# Reading mutations in a minibinder for an Imperialibacter HPt protein

The target is an HPt domain-containing protein from Imperialibacter.

Target sequence: MNTAVTLEQPKPLNIDFSIYTDDDQEFKKELCLLLVDNVKELHAALQESVQAGNLATFSATCHKVAVSIDMIDDHHVNTLIEKVKDAFYAQHPLLIAQYTSRLSAALLQLVIDIEAEIAMR

Starting binder, an 80-residue minibinder: MNEKLKEEFRKTASKYPVIFKNGISAEEVIELALEKADNFGFQFLLARFSKSAAKNPKKGLTVLKFIAKFLGIPFEKPSQ

The predicted pose of the binder on its target:
Amino acid sequence: MNTAVTLEQPKPLNIDFSIYTDDDQEFKKELCLLLVDNVKELHAALQESVQAGNLATFSATCHKVAVSIDMIDDHHVNTLIEKVKDAFYAQHPLLIAQYTSRLSAALLQLVIDIEAEIAMR
Amino acid sequence: MNEKLKEEFRKTASKYPVIFKNGISAEEVIELALEKADNFGFQFLLARFSKSAAKNPKKGLTVLKFIAKFLGIPFEKPSQ
Repeated sequence: MNTAVTLEQPKPLNIDFSIYTDDDQEFKKELCLLLVDNVKELHAALQESVQAGNLATFSATCHKVAVSIDMIDDHHVNTLIEKVKDAFYAQHPLLIAQYTSRLSAALLQLVIDIEAEIAMR
Repeated sequence: MNEKLKEEFRKTASKYPVIFKNGISAEEVIELALEKADNFGFQFLLARFSKSAAKNPKKGLTVLKFIAKFLGIPFEKPSQ
């Protein structure tokens, strides 16, 4: 039995692990660890881009972790990524603040969700 | 990624006679993934492919299909 230390209740992932891992639990765990690392890297890159006032770090990191984001296929996260990019491109300070805050929270929640999946055996 | 490791991935791929979309071979899938090995996901999956194939050919095939899917080269289905 595992106790999760979370700010929010874990939510089920959209990933159908049985298709990709052929029920190999060690591969599933390794995949989930990769996904957590990549989402955390994207979250850090988002914060860096907000502080810098431009998308350079965030966009480069999106490209670097694209496979992981595609595997997760979280519609909410994917939509917020695009809205953040659109807000920066349009140079709209209010929309930038709004969507980067929402994406930051969504990425942190996604880490919680993936870590809960690792804890399930 | 060093050249010895890349050659290990190629050698492992040669053991898989499977054919992907548009007649693409397992070896070609691995070559395409090696071109993108700076991507974290492909780097991880390549390493996993070698490890899984050594344990069980079926597990290696599962990882190979994963790599191909993310290259846009899914395993061909005849119903198309």

All structures and changes in binding described here are computed predictions, not measurements.

## N39H + F40E + G41F + F70I

Binder residue 39 lies in a loop, 40 and 41 in helix 3, and 70 in helix 4. The starting design cannot be placed reliably on the target, so their original contacts are unknown. Does this mutant weaken or strengthen the association?

Result: It is predicted to strengthen it, and becomes the parent sequence.

Binder His39 hydrogen-bonds to the backbone of target His63, while Glu40 hydrogen-bonds to target Asn38 and forms a salt bridge with Lys64. Binder Phe41 rests against target Leu31, Leu34, Val67, Ser68 and Met71, and Ile70 grazes Val67. Polar anchors beside a hydrophobic patch plausibly settle the pose, though no single mutation can be credited.

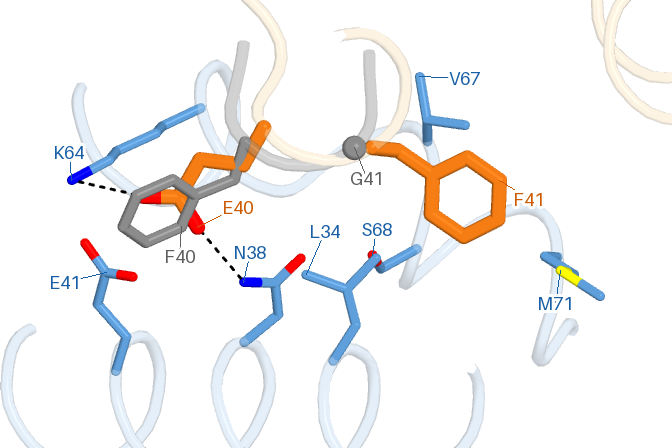
F40E and G41F near target Leu34, Asn38, Lys64 and Val67, with old side chains gray, new ones orange and target residues blue. Throughout, dashed lines are the polar contacts of just the one model drawn; only those that persist from model to model count as bonds in the text.

## F66A

In helix 4, binder Phe66 touches target Tyr20, Phe27, Leu31 and Met71. Would one predict weaker binding with alanine here?

Result: No; much better binding is predicted, and the mutation is kept.

Ala66 reaches only target Tyr20 and Phe27. Some contacts with target His63 disappear, but binder Arg48 gains a salt bridge to target Glu26. The large ring probably kept the helices from seating well, so touching more residues need not mean a better fit.

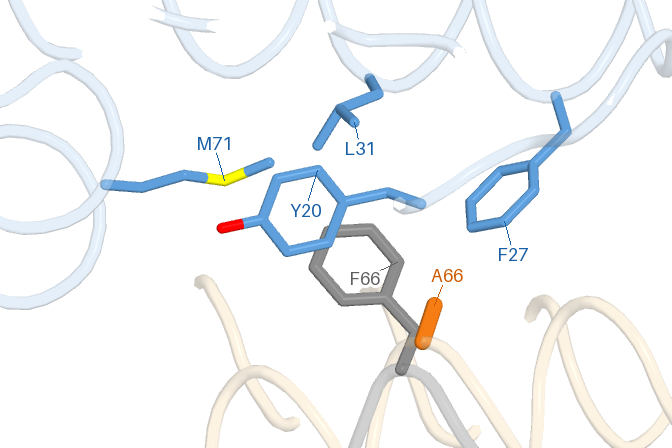
F66A with target Tyr20, Phe27, Leu31 and Met71.

## F44Y + L45A + K55L + T62E

Binder Phe44 lies against target Phe27, Glu30, Leu31 and Leu34, and Leu45 against Phe27. Binder Lys55 pairs with target Glu26, and Thr62 hydrogen-bonds to Asp22. Could this mutant boost the predicted affinity?

Result: No, it is predicted to reduce binding sharply.

No dependable pose emerges. Removing a positive charge and adding a negative one beside an acidic surface may contribute, as may the altered packing.

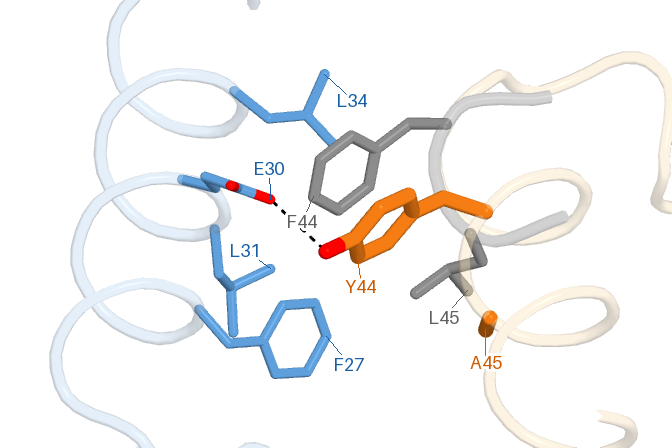
F44Y and L45A with target Phe27, Glu30, Leu31 and Leu34.

## F44Y + K55H

Here binder Phe44, on its largely hydrophobic patch, and Lys55, paired with target Glu26, change without the other two. Is this predicted to be a stronger binder, a weaker one, or no different?

Result: A far weaker binder, by prediction.

Tyr44 gains a hydrogen bond to target Glu30 but loses Leu31, and His55 finds no lasting partner. Histidine is shorter than lysine and mostly uncharged, so it probably cannot replace the salt bridge. Either mutation could be responsible.

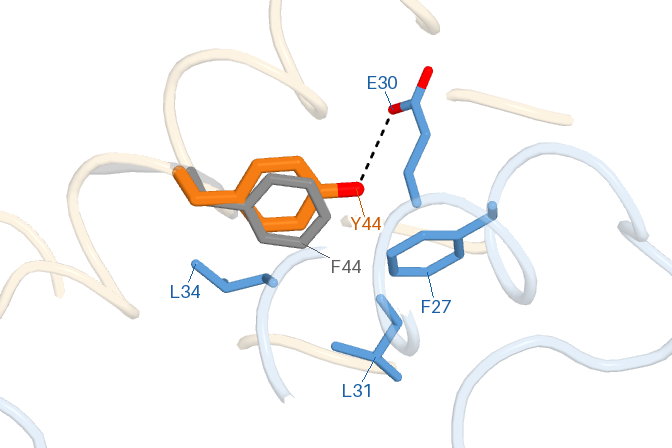
F44Y with target Phe27, Glu30, Leu31 and Leu34.

## F42L + F44H

Binder Phe42 touches target Val67, and Phe44 spans Phe27, Glu30, Leu31 and Leu34. What does replacing both rings do to the strength of the complex?

Result: It is predicted to weaken it greatly.

Leu42 only brushes target Val67, and His44 retains just Leu34. A smaller, more polar ring likely covers this patch poorly, although Leu42 may share the blame.

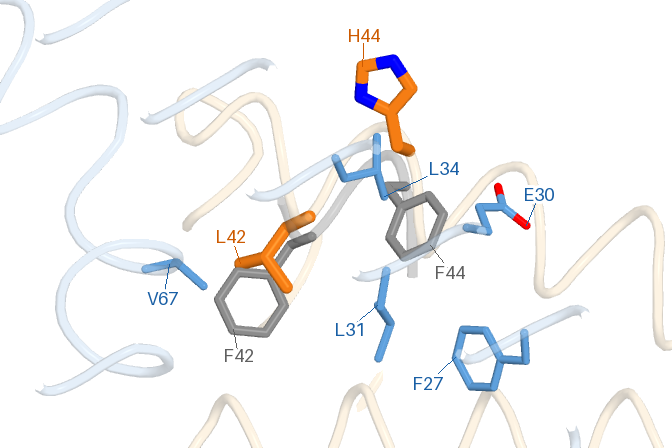
F44H and F42L with target Phe27, Glu30, Leu31, Leu34 and Val67.

## E40R + F44Y

Binder Glu40 hydrogen-bonds to target Asn38 but sits near the like-charged Glu41; Phe44 occupies its usual patch. Does this pair weaken or strengthen the association?

Result: It weakens it considerably in the prediction.

Arg40 forms a salt bridge with target Glu41 but approaches the positive Lys64. Tyr44 keeps the phenylalanine's contacts and hydrogen-bonds to target Glu30, while binder Thr62 loses target Asp22. Tyrosine recurs in these losing mutants, suggesting that its hydroxyl is costly to accommodate, but it is never tested alone.

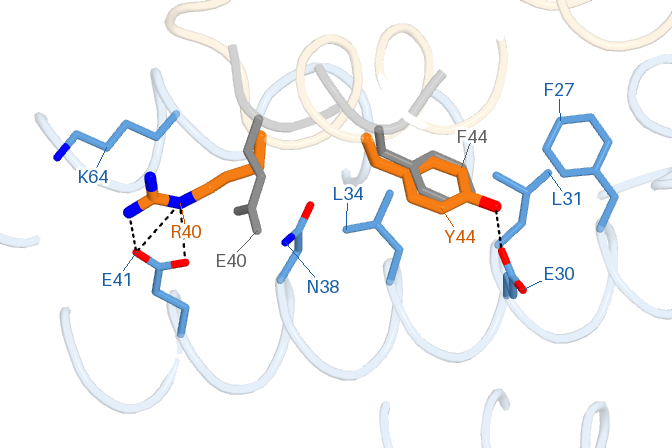
F44Y and E40R with target Phe27, Glu30, Leu34, Glu41 and Lys64.

## E40K + F41G + R48K

Binder Glu40 contacts target Leu34 and Asn38, and Phe41 covers Leu31, Leu34, Val67 and Met71. Binder Arg48 bridges to target Glu26 and Glu30. Would one expect this mutant to bind less well than the parent sequence?

Result: No; better binding is predicted, and all three mutations carry forward.

Lys40 pairs with target Glu41 and makes a backbone hydrogen bond with Lys64. Gly41 makes little contact, Lys48 keeps the bridge to target Glu30, and binder Asp38 regains a hydrogen bond to target His63. Shedding a ring may again allow closer seating, but the mutations cannot be separated.

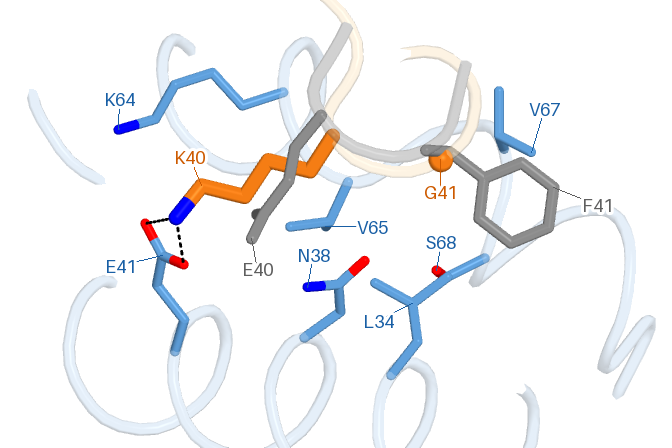
E40K and F41G with target Leu34, Asn38, Glu41, Lys64 and Val67.

## K40E + K59R

Binder Lys40 pairs with target Glu41, and Lys59, in helix 4, with Asp24. Could these mutations boost the computed affinity?

Result: No, they are predicted to reduce it.

Glu40 bonds with target Asn38 and Lys64 but lies near the acidic Asp37 and Glu41. Arg59 switches from target Asp24 to Glu26. Losing the Asp24 pairing is one plausible cost, though neither change is isolated.

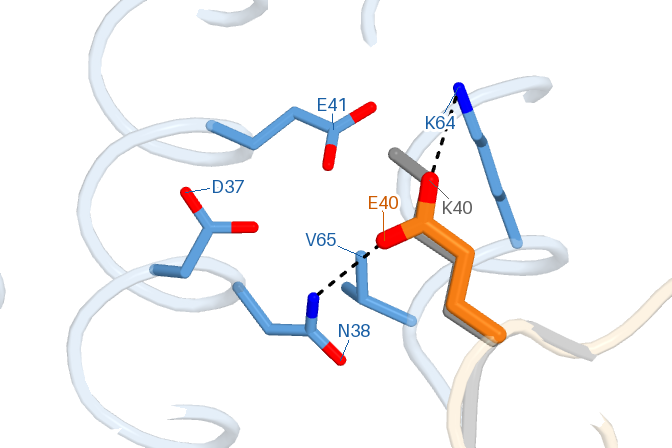
K40E with target Asp37, Asn38, Glu41 and Lys64.

## K40E + A47T + K59R

The same two binder lysines, partners of target Glu41 and Asp24, now change along with Ala47, a helix 3 residue with no regular target contact. Which is it: stronger, weaker or unchanged?

Result: Much weaker, according to the model.

Glu40 and Arg59 behave much as before, and Thr47 stays off the target. The contacts do not explain the larger drop; perhaps the branched threonine suits the binder's helix less well than alanine.

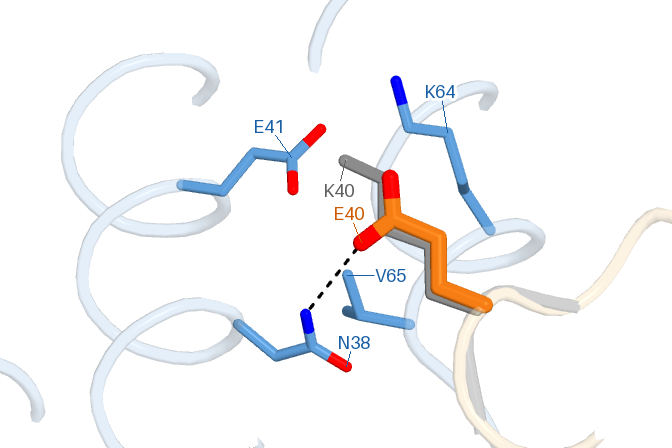
K40E with target Asn38, Glu41, Lys64 and Val65.

## K40Q + K69R

Binder Lys40 sits between target Glu41 and Lys64, and Lys69 leans on Ile19 and Tyr20. What does this pair do to the complex?

Result: Nothing notable is predicted, and the parent sequence stays.

Gln40 trades the salt bridge for a hydrogen bond to target Asn38 and keeps the backbone bond with Lys64. Arg69 adds a hydrogen bond to the backbone of target Ile19. With both charges nearby, position 40 may gain little from carrying either.

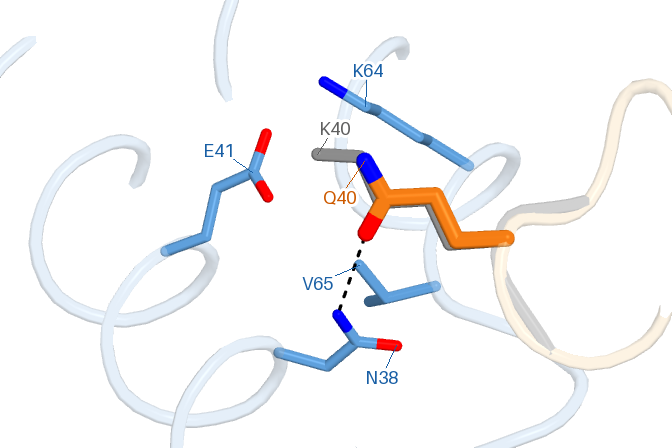
K40Q with target Asn38, Glu41, Lys64 and Val65.

## D38N + F42D + V63P + I70T

Binder Asp38 hydrogen-bonds to target His63. Binder Phe42 touches target Val67, Val63 touches Phe27, and Ile70 meets Tyr20, Val67 and Met71. Does this mutant weaken or strengthen the association?

Result: The prediction is a severe weakening.

The binder can no longer be placed with confidence. Two hydrophobic contacts turn polar and a proline enters helix 4, any of which could be disruptive.

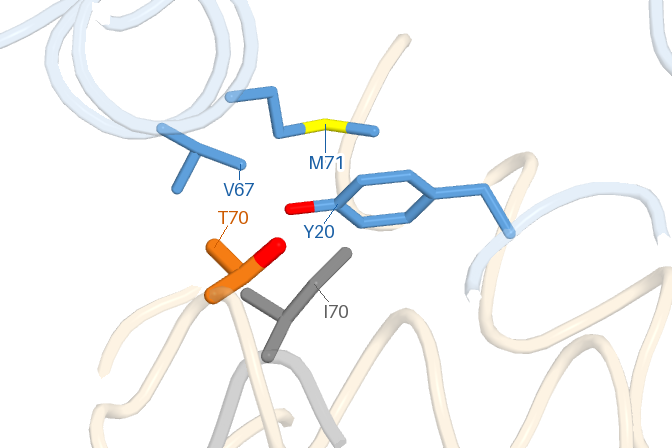
I70T with target Tyr20, Val67 and Met71.

## K59I

Binder Lys59 forms a salt bridge with Asp24 in a target loop. Would one expect poorer binding with isoleucine?

Result: Yes, weaker binding is predicted.

Ile59 hardly reaches target Asp24 and has no charge to offer it. Because this mutation stands alone, it is good evidence that the salt bridge helps.

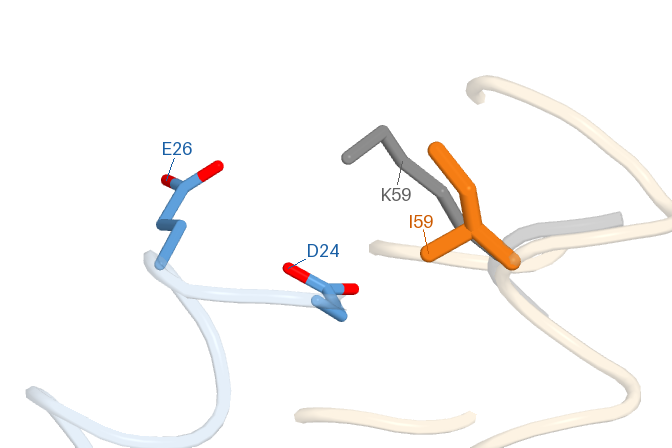
K59I with target Asp24 and Glu26.

## F42L + F44W + K59R + K69R

Binder Phe42 contacts target Val67, and Phe44 the patch around Leu31. Binder Lys59 pairs with target Asp24, and Lys69 rests on Ile19 and Tyr20. Could these conservative swaps boost the modelled affinity?

Result: No, a large loss is predicted.

All four keep their partners, and Arg59 adds target Glu26, but binder Lys55 loses its own bridge to Glu26. The contacts explain little here. Tryptophan may be too bulky at position 44, or Arg59 may compete with Lys55.

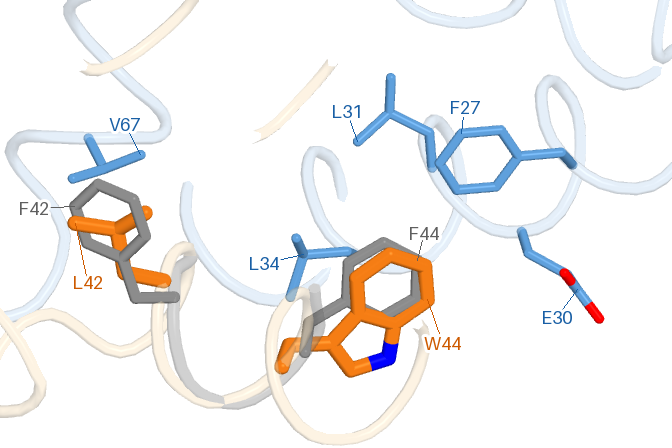
F44W and F42L with target Phe27, Glu30, Leu31, Leu34 and Val67.

## K48R + V63I + A66I

Binder Lys48, Val63 and Ala66 all touch target Phe27; Lys48 also pairs with Glu30, and Ala66 meets Tyr20. Is enlarging all three expected to give a stronger binder, a weaker one, or no change?

Result: A much weaker binder is predicted.

No reliable pose is found. Earlier parent sequences tolerated Arg48, so crowding around target Phe27 by the isoleucines is the likelier cause.

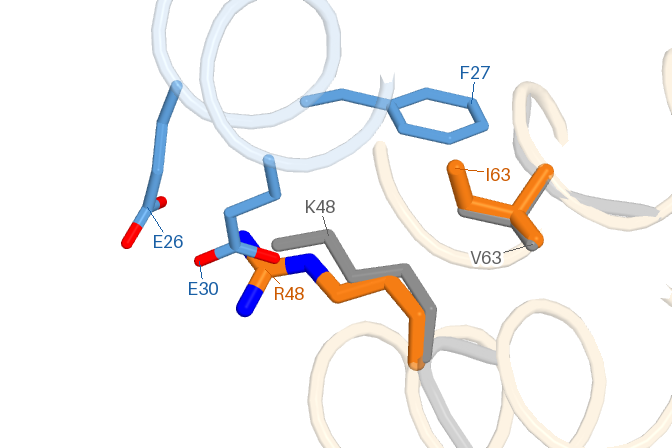
K48R and V63I, with the mutant laid onto the earlier design's pose, beside target Glu26, Phe27 and Glu30.

## K40N + K48Y + K55H

Binder Lys40, Lys48 and Lys55 form salt bridges with target Glu41, Glu30 and Glu26, respectively. What does replacing them do to the complex?

Result: It weakens it substantially in the model.

All three bridges vanish, and binder Phe44 loses target Phe27. Since a neutral residue at position 40 was tolerated earlier, the charges at 48 and 55 probably matter more.

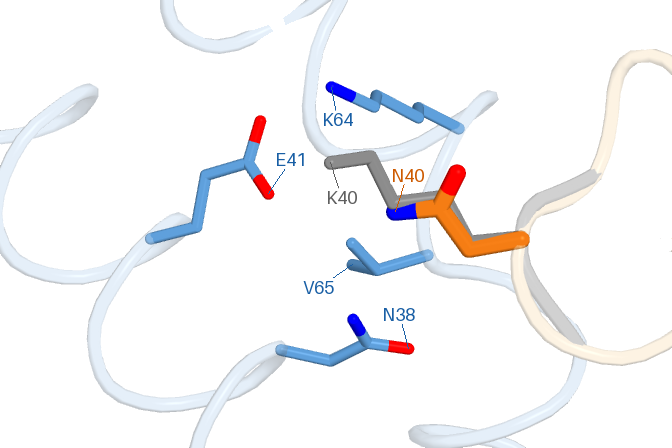
K40N with target Asn38, Glu41, Lys64 and Val65.

## A66L

Binder Ala66 sits against target Tyr20 and Phe27. Does leucine weaken or strengthen the association?

Result: It is predicted to weaken it greatly.

Leu66 touches the same residues, but binder Lys69 loses target Ile19 and Ile70 loses Tyr20. The extra bulk seems to prop helix 4 away from the target, consistent with alanine's advantage over phenylalanine.

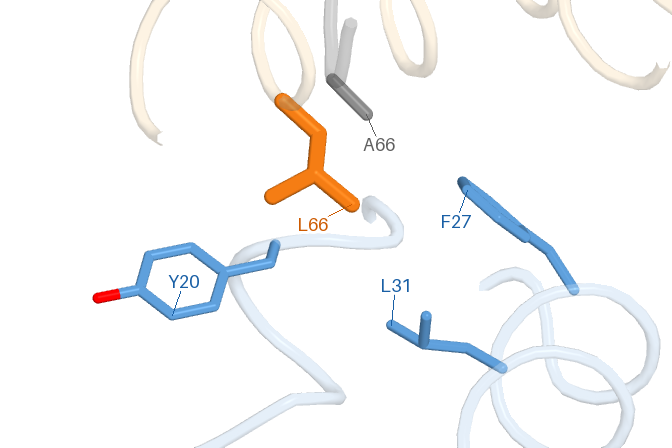
A66L with target Tyr20, Phe27 and Leu31.

## K40E + F42M

Binder Lys40 pairs with target Glu41, and Phe42 lies against Val67. Would one expect this mutant to bind less well than the parent sequence?

Result: No; improved binding is predicted, and it becomes the parent sequence.

Glu40 bonds with target Asn38 and Lys64, despite the nearby Asp37 and Glu41. Met42 only skims target Val67, while binder Leu45 gains Met71. Flexible methionine may let helix 3 settle, though it is not tested alone. Glu40 is evidently acceptable, which casts suspicion on Arg59 in the earlier K40E mutants.

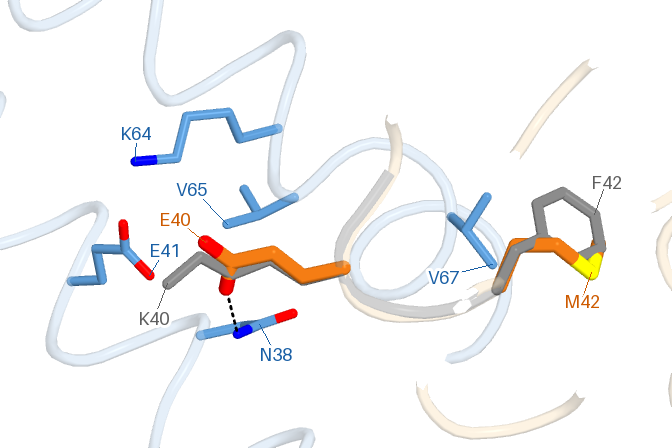
K40E and F42M with target Asn38, Glu41, Lys64 and Val67.

## F44H

Binder Phe44 still covers target Phe27, Glu30, Leu31 and Leu34. Could histidine alone boost the predicted affinity?

Result: No, the computed affinity falls steeply.

His44 holds only target Leu34. Binder Leu45 also loses target Met71, and Lys48 loses a bridge to Glu26. This single mutation suggests that the phenyl ring anchors its neighbors as well as covering the patch.

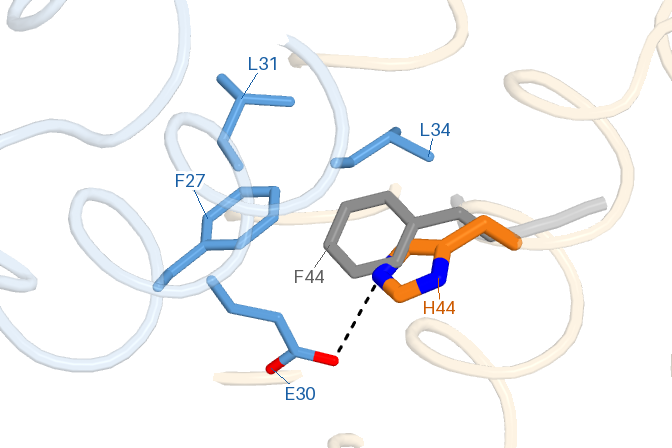
F44H with target Phe27, Glu30, Leu31 and Leu34.

## D38N

Asp38, in a binder loop, hydrogen-bonds to target His63. Is the asparagine mutant stronger, weaker or unchanged?

Result: Weaker, as predicted by the model.

The hydrogen bond survives, although binder Leu45 loses target Met71. The contacts give no clear explanation, but a charged aspartate may be a better partner for histidine than a neutral amide.

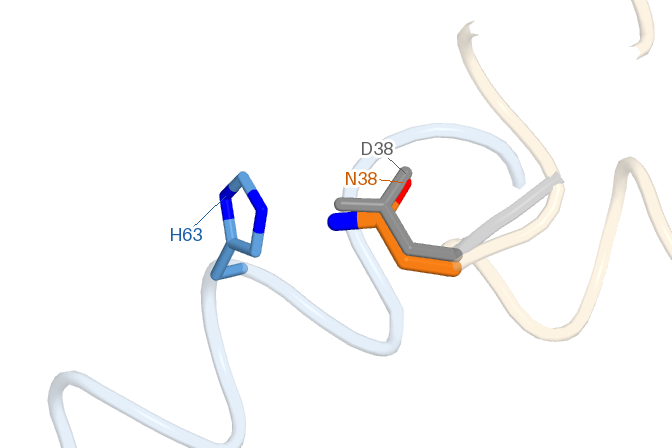
D38N with target His63.

## What this target wants from a binder

The best design overall is the K40E + F42M mutant. It differs from the start by N39H + F40E + F42M + R48K + F66A + F70I, has a confidently modelled interface, and is predicted to bind far better.

Final sequence: MNEKLKEEFRKTASKYPVIFKNGISAEEVIELALEKADHEGMQFLLAKFSKSAAKNPKKGLTVLKAIAKILGIPFEKPSQ

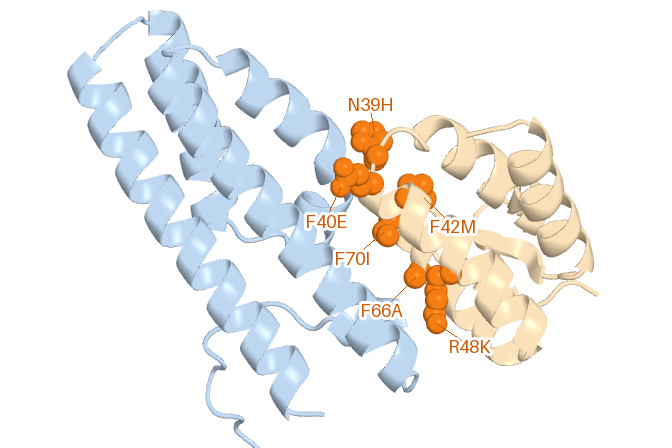
The final complex, with the target pale blue, the binder pale orange, and side chains that differ from the start as orange spheres.

The predictions favor a close-fitting hydrophobic center. Binder Phe44 covers target Phe27, Leu31 and Leu34, supported by Leu45, Thr62 and Val63 around target Phe27, and by Ile70 against target Tyr20, Val67 and Met71. Binder position 66 does best with a small side chain, alanine.

Around this center, they favor lysines at binder positions 48, 55 and 59, facing target Asp24, Glu26 and Glu30. Binder Asp38 and His39 hold target His63. Binder position 40 accepts glutamate, lysine or glutamine, each able to keep a backbone bond with target Lys64, and the best design follows it with glycine and methionine.

The predictions argue against bulk at binder position 66, replacing Phe44 even with another aromatic residue, and removing the charges at 38 or 59. They also disfavor, less conclusively, arginine at 59 and neutral residues at 48 and 55.